# Substitutions in a nanobody against Arabidopsis ATP synthase subunit gamma

The starting design is a nanobody that sits across a strand and a neighbouring helix of the mitochondrial ATP synthase gamma subunit (ATPC) from Arabidopsis thaliana. All structures and binding effects here are computed rather than measured, so they may not hold in the lab.

Target: ISTQVVRNRMKSVKNIQKITKAMKMVAASKLRAVQGRAENSRGLWQPFTALLGDNPSIDVKKSVVVTLSSDKGLCGGINSTVVKVSRALYKLNAGPEKEVQFVIVGEKAKAIMFRDSKNDIVLSVTELNKNPLNYAQVSVLADDILKNVEFDALRIVYNKFHSVVAFLPTVSTVLSPEIIEKESEIGGKLGELDSYEIEGGETKGEILQNLAEFQFSCVMFNAVLENACSEMGARMSAMDSSSRNAGEMLDRLTLTYNRTRQASITTELIEIISGASALEAAK

Starting nanobody: EVQLVESGGGVVQPGRSLRLSCAASGFTFSDYSMHWVRQAPGKGLEWIGNIYYSGSTFYNPSLKSLVTISRDDSTNTLYLQMNSLRAEDTAIYYCARYPKYYSWSGTRLSFDYWGKGTLVTVSS

Predicted starting complex, target first:
Amino acid sequence: ISTQVVRNRMKSVKNIQKITKAMKMVAASKLRAVQGRAENSRGLWQPFTALLGDNPSIDVKKSVVVTLSSDKGLCGGINSTVVKVSRALYKLNAGPEKEVQFVIVGEKAKAIMFRDSKNDIVLSVTELNKNPLNYAQVSVLADDILKNVEFDALRIVYNKFHSVVAFLPTVSTVLSPEIIEKESEIGGKLGELDSYEIEGGETKGEILQNLAEFQFSCVMFNAVLENACSEMGARMSAMDSSSRNAGEMLDRLTLTYNRTRQASITTELIEIISGASALEAAK
Amino acid sequence: EVQLVESGGGVVQPGRSLRLSCAASGFTFSDYSMHWVRQAPGKGLEWIGNIYYSGSTFYNPSLKSLVTISRDDSTNTLYLQMNSLRAEDTAIYYCARYPKYYSWSGTRLSFDYWGKGTLVTVSS
């Protein structure tokens, strides 16, 4: 093997290292832009959670799993994790006289689930994060779901951001107004709602509908922001690992270059080629 | 080629009933949620209601007691039954299809196909 072949390989690896470092920095910048908003959005619906409930184990006839994923890859296990949790929820909630359907947000979960769950997908939306999102834009998507997807319970599956090295698979449950009212009649928490003064001539049913719509919009907004943060954090980690691996490979190639220049070491070159193949497969 | 064609519009007296039809072709009708939307002269679009692919319905609360949406998946036809018609119900009535797969645009409810509309005039 010639010194020129080793040198060309070193240039390629150095370019990969440069590109992955740049991608890490872009992901870091995007994470800083959204992290505070995600953290601030965690409390939007919190005061009403105890009133309306978030019981993920409630037994209902029609469950819809909302699977939040990314449109772009190279973000570790973010997308495979939400698909795995979504499939587990399907198994837990499907049965005789029970129906489970999927709403998929993001290209990556769509691609995975399309192969074996296509008939259960009632809605798939991509490019949600193409532009920075605000509450109003997510509330439009939430309204689309409410008007076009029938459910007793929505199970929103996302990766809650913990840190650049950790994300927490999370399920948030939102109940339909009909189910909320039924739980109130059985002695649920909505009996406390009857003790409050209702002004403006609205019925209890109209108030419950408005609260459920607001709850869903807030939960979706937080979930979308959390998942975006987790995506950027996982991408930073993936790019950092790729850059470090490229650096280690560059070090080994430098050793090979110096040895090839002085004398041929055929056995070591074979070992380096084998290691390069394993490293490339890990990408 | 997806096509939606409304029919059944015309002039009707106040207090009477009218049924509109929407003939669908070019897609698997039974897989889609379908909507009715109307536009009164000089006004914006008003959403009337939806019928899910399951056959269940969801209506604009202000119109709920006046309208009934149904579908016949064997003939690929969507229906709107309107009762106790008033002069303010004069409008062009459209049927619209909600997509199963789409790219987010950030704007209001995204229907991917619309009919040409059918005019209903309620006059004495």

Numbering is sequential along each chain, not an antibody scheme. The binder's CDR3 pairs its backbone with target Ser124 and Thr126, while its Tyr98, Tyr102 and Trp104 reach both strand and helix. CDR2 meets the end of that helix and the following loop, from target Leu146 to Glu150. Each mutant is made from, and compared with, the best design so far, called the parent.

## Ser33 to Ala, Tyr53 to His, Tyr98 to Leu

Predicted affinity is far lower for this mutant. In the parent, binder Tyr53 hydrogen-bonds to target Gln101, Tyr98 lies against target Leu123, Asp144 and Asn148, and Ser33 grazes Asn148. The mutant cannot be placed reliably, so its contacts cannot show which substitution matters.

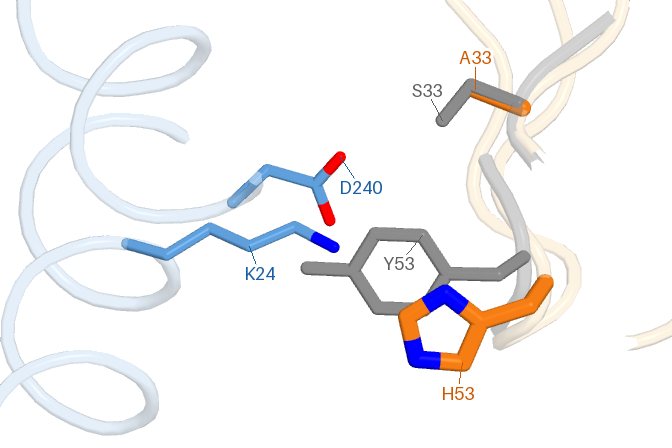
Tyr53 to His and Ser33 to Ala, with the old binder laid onto the new pose, old side chains gray, new ones orange, and target Lys24 and Asp240 blue. Dashes in these pictures mark polar contacts in a single prediction; the text goes by what most predictions agree on, which may be fewer bonds.

## Ser33 to Ala, Asn50 to Tyr, Tyr98 to Leu

The modelled interaction gets weaker. Binder Leu98 reaches only target Asn148, Ala33 has no lasting contact, and Tyr50 gives up asparagine's hydrogen bond to the target Lys147 backbone. Binder His35 and Trp47 also lose contacts there. New ones form elsewhere, but apparently do not offset the disturbed grip on the helix end.

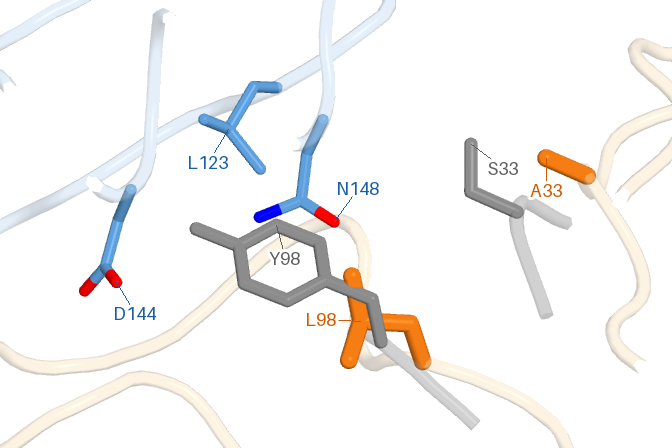
Tyr98 to Leu and Ser33 to Ala, with target Leu123, Asp144 and Asn148.

## Ser33 to Ala, Tyr98 to Leu, Ser105 to Pro

This combination has much lower predicted affinity and no dependable pose. Binder Ser105 has no regular partner in the parent. Proline might distort CDR3, but its effect cannot be separated from the other two substitutions.

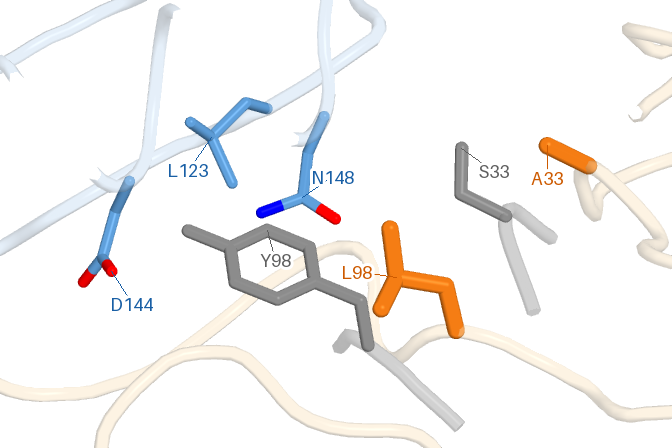
Tyr98 to Leu and Ser33 to Ala, shown with target Leu123, Asp144 and Asn148.

## Ser33 to Ala, Tyr98 to Leu, Pro99 to Ser

Again the modelled interaction gets far weaker, and the binder's placement is uncertain. Its original Pro99 only brushes target Leu123. All mutants so far share Ala33 and Leu98, which casts suspicion on that pair without isolating either.

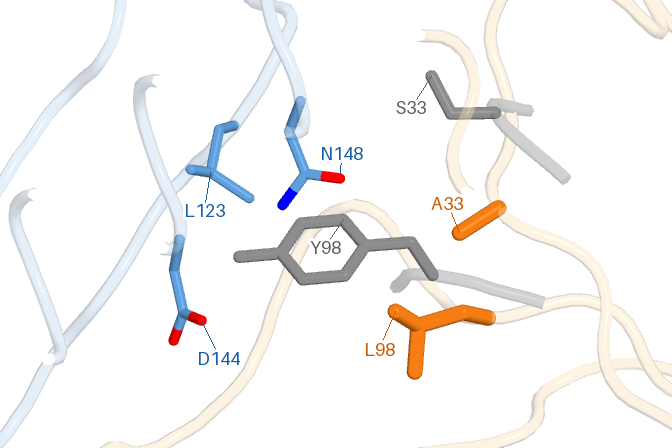
Target Leu123, Asp144 and Asn148, with the binder's Tyr98 to Leu and Ser33 to Ala.

## Ser33 to Gln, Tyr98 to Phe, Tyr113 to Val

Predicted affinity is slightly lower, so the starting design remains the parent. Binder Phe98 rests only on target Asn148, Gln33 hardly reaches it, and position 113 has no steady contact before or after. Binder His35, Trp47 and Asn50 lose contacts with target Lys147 and Asn148, possibly because the longer glutamine fits poorly nearby.

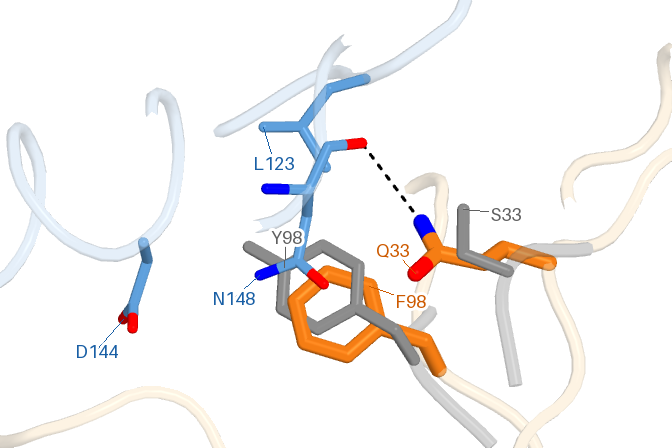
Tyr98 to Phe and Ser33 to Gln, with target Leu123, Asp144 and Asn148.

## Tyr32 to His, Tyr98 to Phe, Tyr113 to Val

The modelled interaction gets stronger, and this mutant becomes the parent. Binder Phe98 keeps tyrosine's packing against target Leu123, Asp144 and Asn148, so the hydroxyl looks dispensable. Positions 32 and 113 have no steady target contact in either form, and the contacts at these sites do not explain the gain.

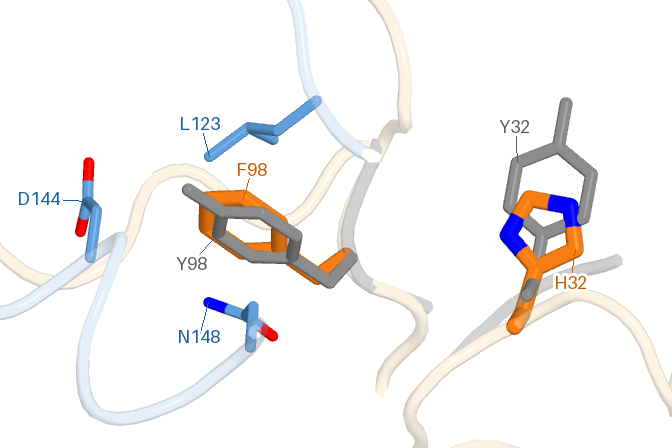
Tyr98 to Phe and Tyr32 to His, with target Leu123, Asp144 and Asn148.

## Ser33 to Thr, Tyr53 to His, Leu109 to Glu

Predicted affinity is higher, and all three substitutions carry forward. In the parent, binder Ser33 now lies against target Asn148 and hydrogen-bonds to its backbone, and threonine preserves both contacts. His53 loses tyrosine's bond to target Gln101 and only skims Glu99 and Gln101. Neither Leu109 in this parent nor Glu109 engages the target consistently, leaving the source of the gain unclear.

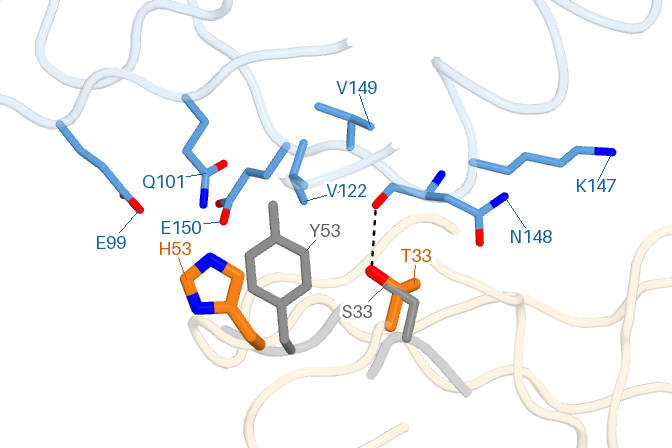
Tyr53 to His and Ser33 to Thr, with target residues including Glu99, Gln101 and Asn148.

## Ser30 to Asp, His53 to Arg, Val113 to Tyr

There is little change in predicted affinity, and the parent stays. Binder Arg53 leans on target Val122 in place of histidine's glancing contacts, forming no salt bridge. Positions 30 and 113 find no stable partner.

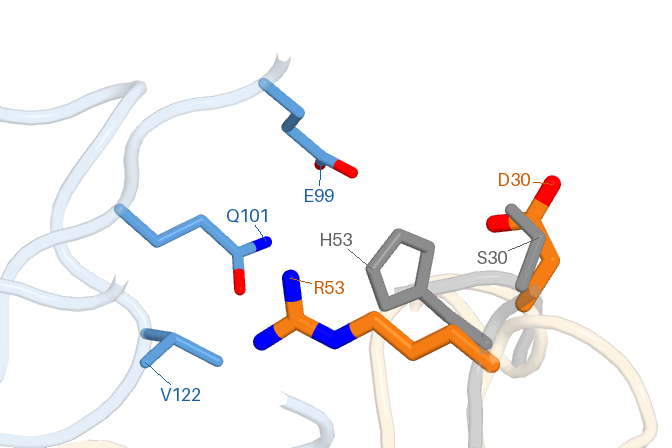
His53 to Arg and Ser30 to Asp, with target Glu99, Gln101 and Val122.

## His32 to Tyr, Ser56 to Arg, Val113 to Tyr

The modelled interaction is about as strong as before, so none is kept. Binder Arg56 loses serine's hydrogen bond to target Glu150, while positions 32 and 113 remain unengaged. Binder Glu109 gains a salt bridge to target Lys147 but also approaches the like-charged Asp143, and some packing is lost elsewhere. These effects may cancel.

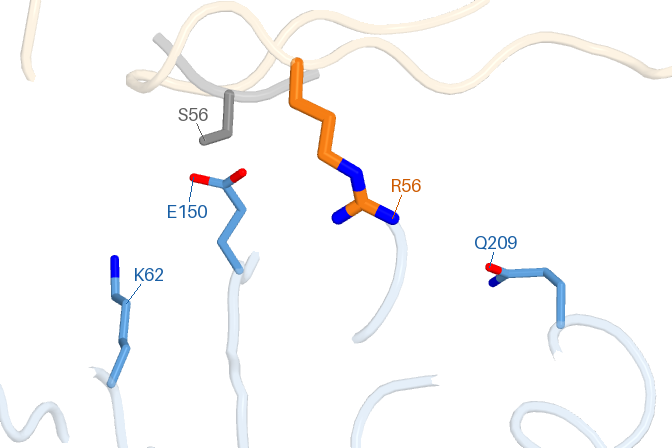
Ser56 to Arg, with target Lys62, Glu150 and Gln209.

## His32 to Tyr, Ser110 to Pro, Val113 to Tyr

Predicted affinity holds roughly level, and the parent is retained. Proline removes a hydrogen bond from binder Ser110 to target Asp144, and neither tyrosine adds a steady contact. That bond therefore seems nonessential.

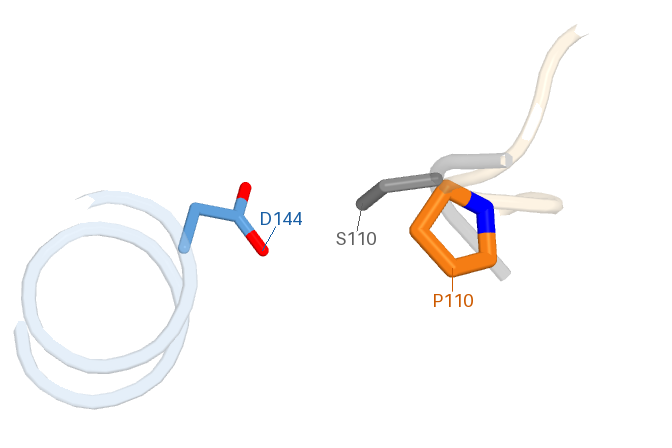
Ser110 to Pro, with target Asp144.

## His53 to Arg

Alone, His53 to Arg gives slightly higher predicted affinity and is carried forward. Where histidine only skims target Glu99 and Gln101, the longer, positively charged arginine forms a salt bridge with Glu99. That plausibly explains the small gain, since the earlier Arg53 mutant shows neither the bridge nor an improvement.

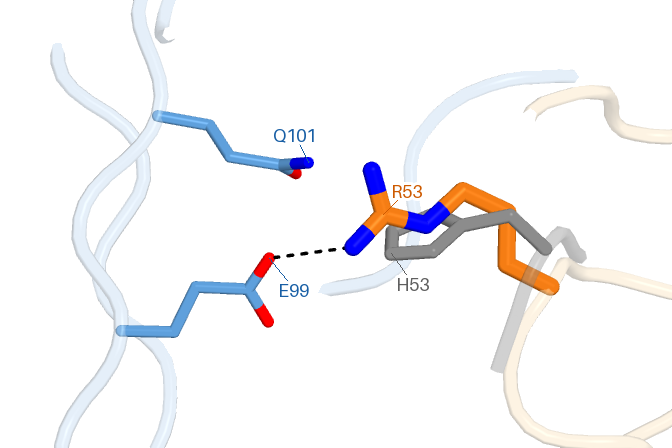
His53 to Arg, with target Glu99 and Gln101.

## Ser30 to Asp, His32 to Tyr, Val113 to Tyr

These leave the modelled interaction essentially unchanged and are not kept. None of the three positions holds the target before or after. Binder Lys100 loses contacts with target Ile121 and Val122, and Tyr101 with target Lys110, at no evident cost.

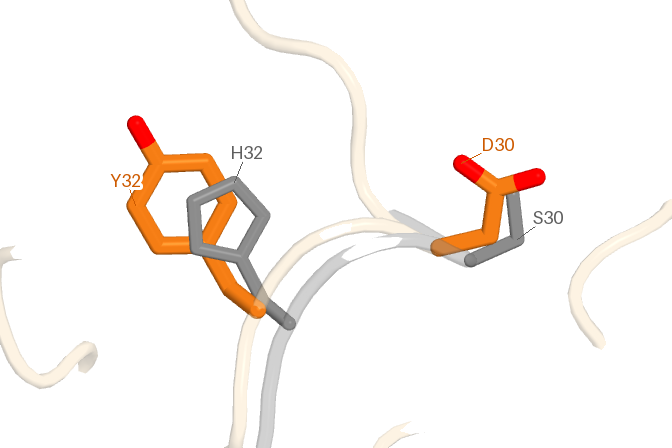
Ser30 to Asp and His32 to Tyr, with no target residue near enough to draw.

## Tyr52 to Ile, Trp104 to Arg

Predicted affinity is far lower, and the pair is dropped. Binder Ile52 loses tyrosine's hydrogen bond to the target Leu146 backbone and its packing against Lys147 and Val149. Arg104 keeps the backbone pairing with target Thr126 and gains a salt bridge to Asp144, but loses Gln137 and Leu141. The bridge apparently cannot make up for two broad aromatic rings, though each substitution's share is unknown.

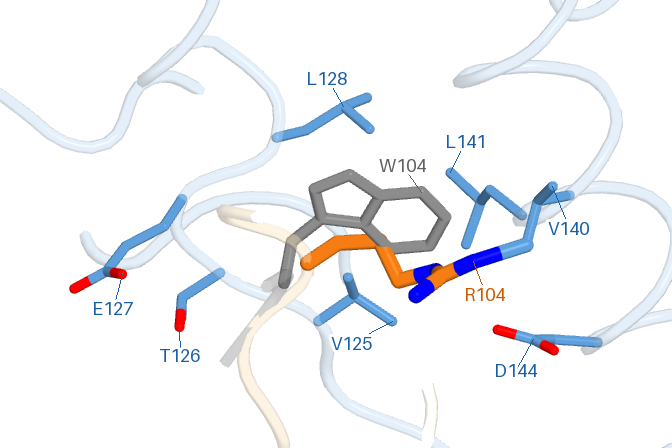
Trp104 to Arg, with target residues including Val125, Leu128, Val140, Leu141 and Asp144.

## Phe98 to Asn

With Phe98 to Asn, the modelled interaction gets weaker and the parent stands. Asparagine adds a hydrogen bond to target Asn148 but no longer reaches Leu123 or Asp144. Leucine shows the same short reach, suggesting that spanning strand and helix takes an aromatic ring.

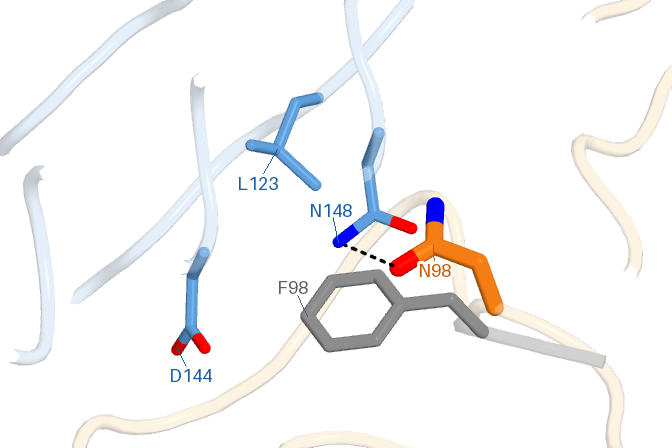
Phe98 to Asn, with target Leu123, Asp144 and Asn148.

## The final design and what the predictions favor

The best design is the parent produced by the single His53 to Arg substitution. It differs from the start by Tyr32 to His, Ser33 to Thr, Tyr53 to Arg, Tyr98 to Phe, Leu109 to Glu and Tyr113 to Val. Its predicted affinity is far higher, with a confidently modelled interface.

Final nanobody: EVQLVESGGGVVQPGRSLRLSCAASGFTFSDHTMHWVRQAPGKGLEWIGNIYRSGSTFYNPSLKSLVTISRDDSTNTLYLQMNSLRAEDTAIYYCARFPKYYSWSGTRESFDVWGKGTLVTVSS

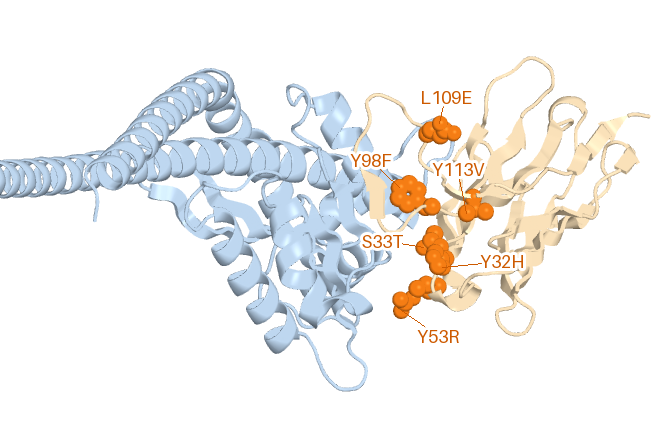
The final complex, with the target pale blue, the binder pale orange and side chains that differ from the start as orange spheres.

The predictions favor a CDR3 whose backbone pairs with target Ser124 and Thr126, with aromatics at binder positions 98, 102 and 104 linking strand and helix. At the helix end, they favor binder Tyr52, supported by His35, Trp47, Asn50 and Phe58, and a small hydroxyl side chain at 33 facing target Asn148. Binder Ser54 and Ser56 suit target Glu150, and Arg53 helps slightly when it reaches target Glu99.

They argue against asparagine at binder position 98, against Leu98 together with Ala33, and against replacing Tyr52 and Trp104 together. In these models, an added hydrogen bond or salt bridge does not repay the loss of that central aromatic packing.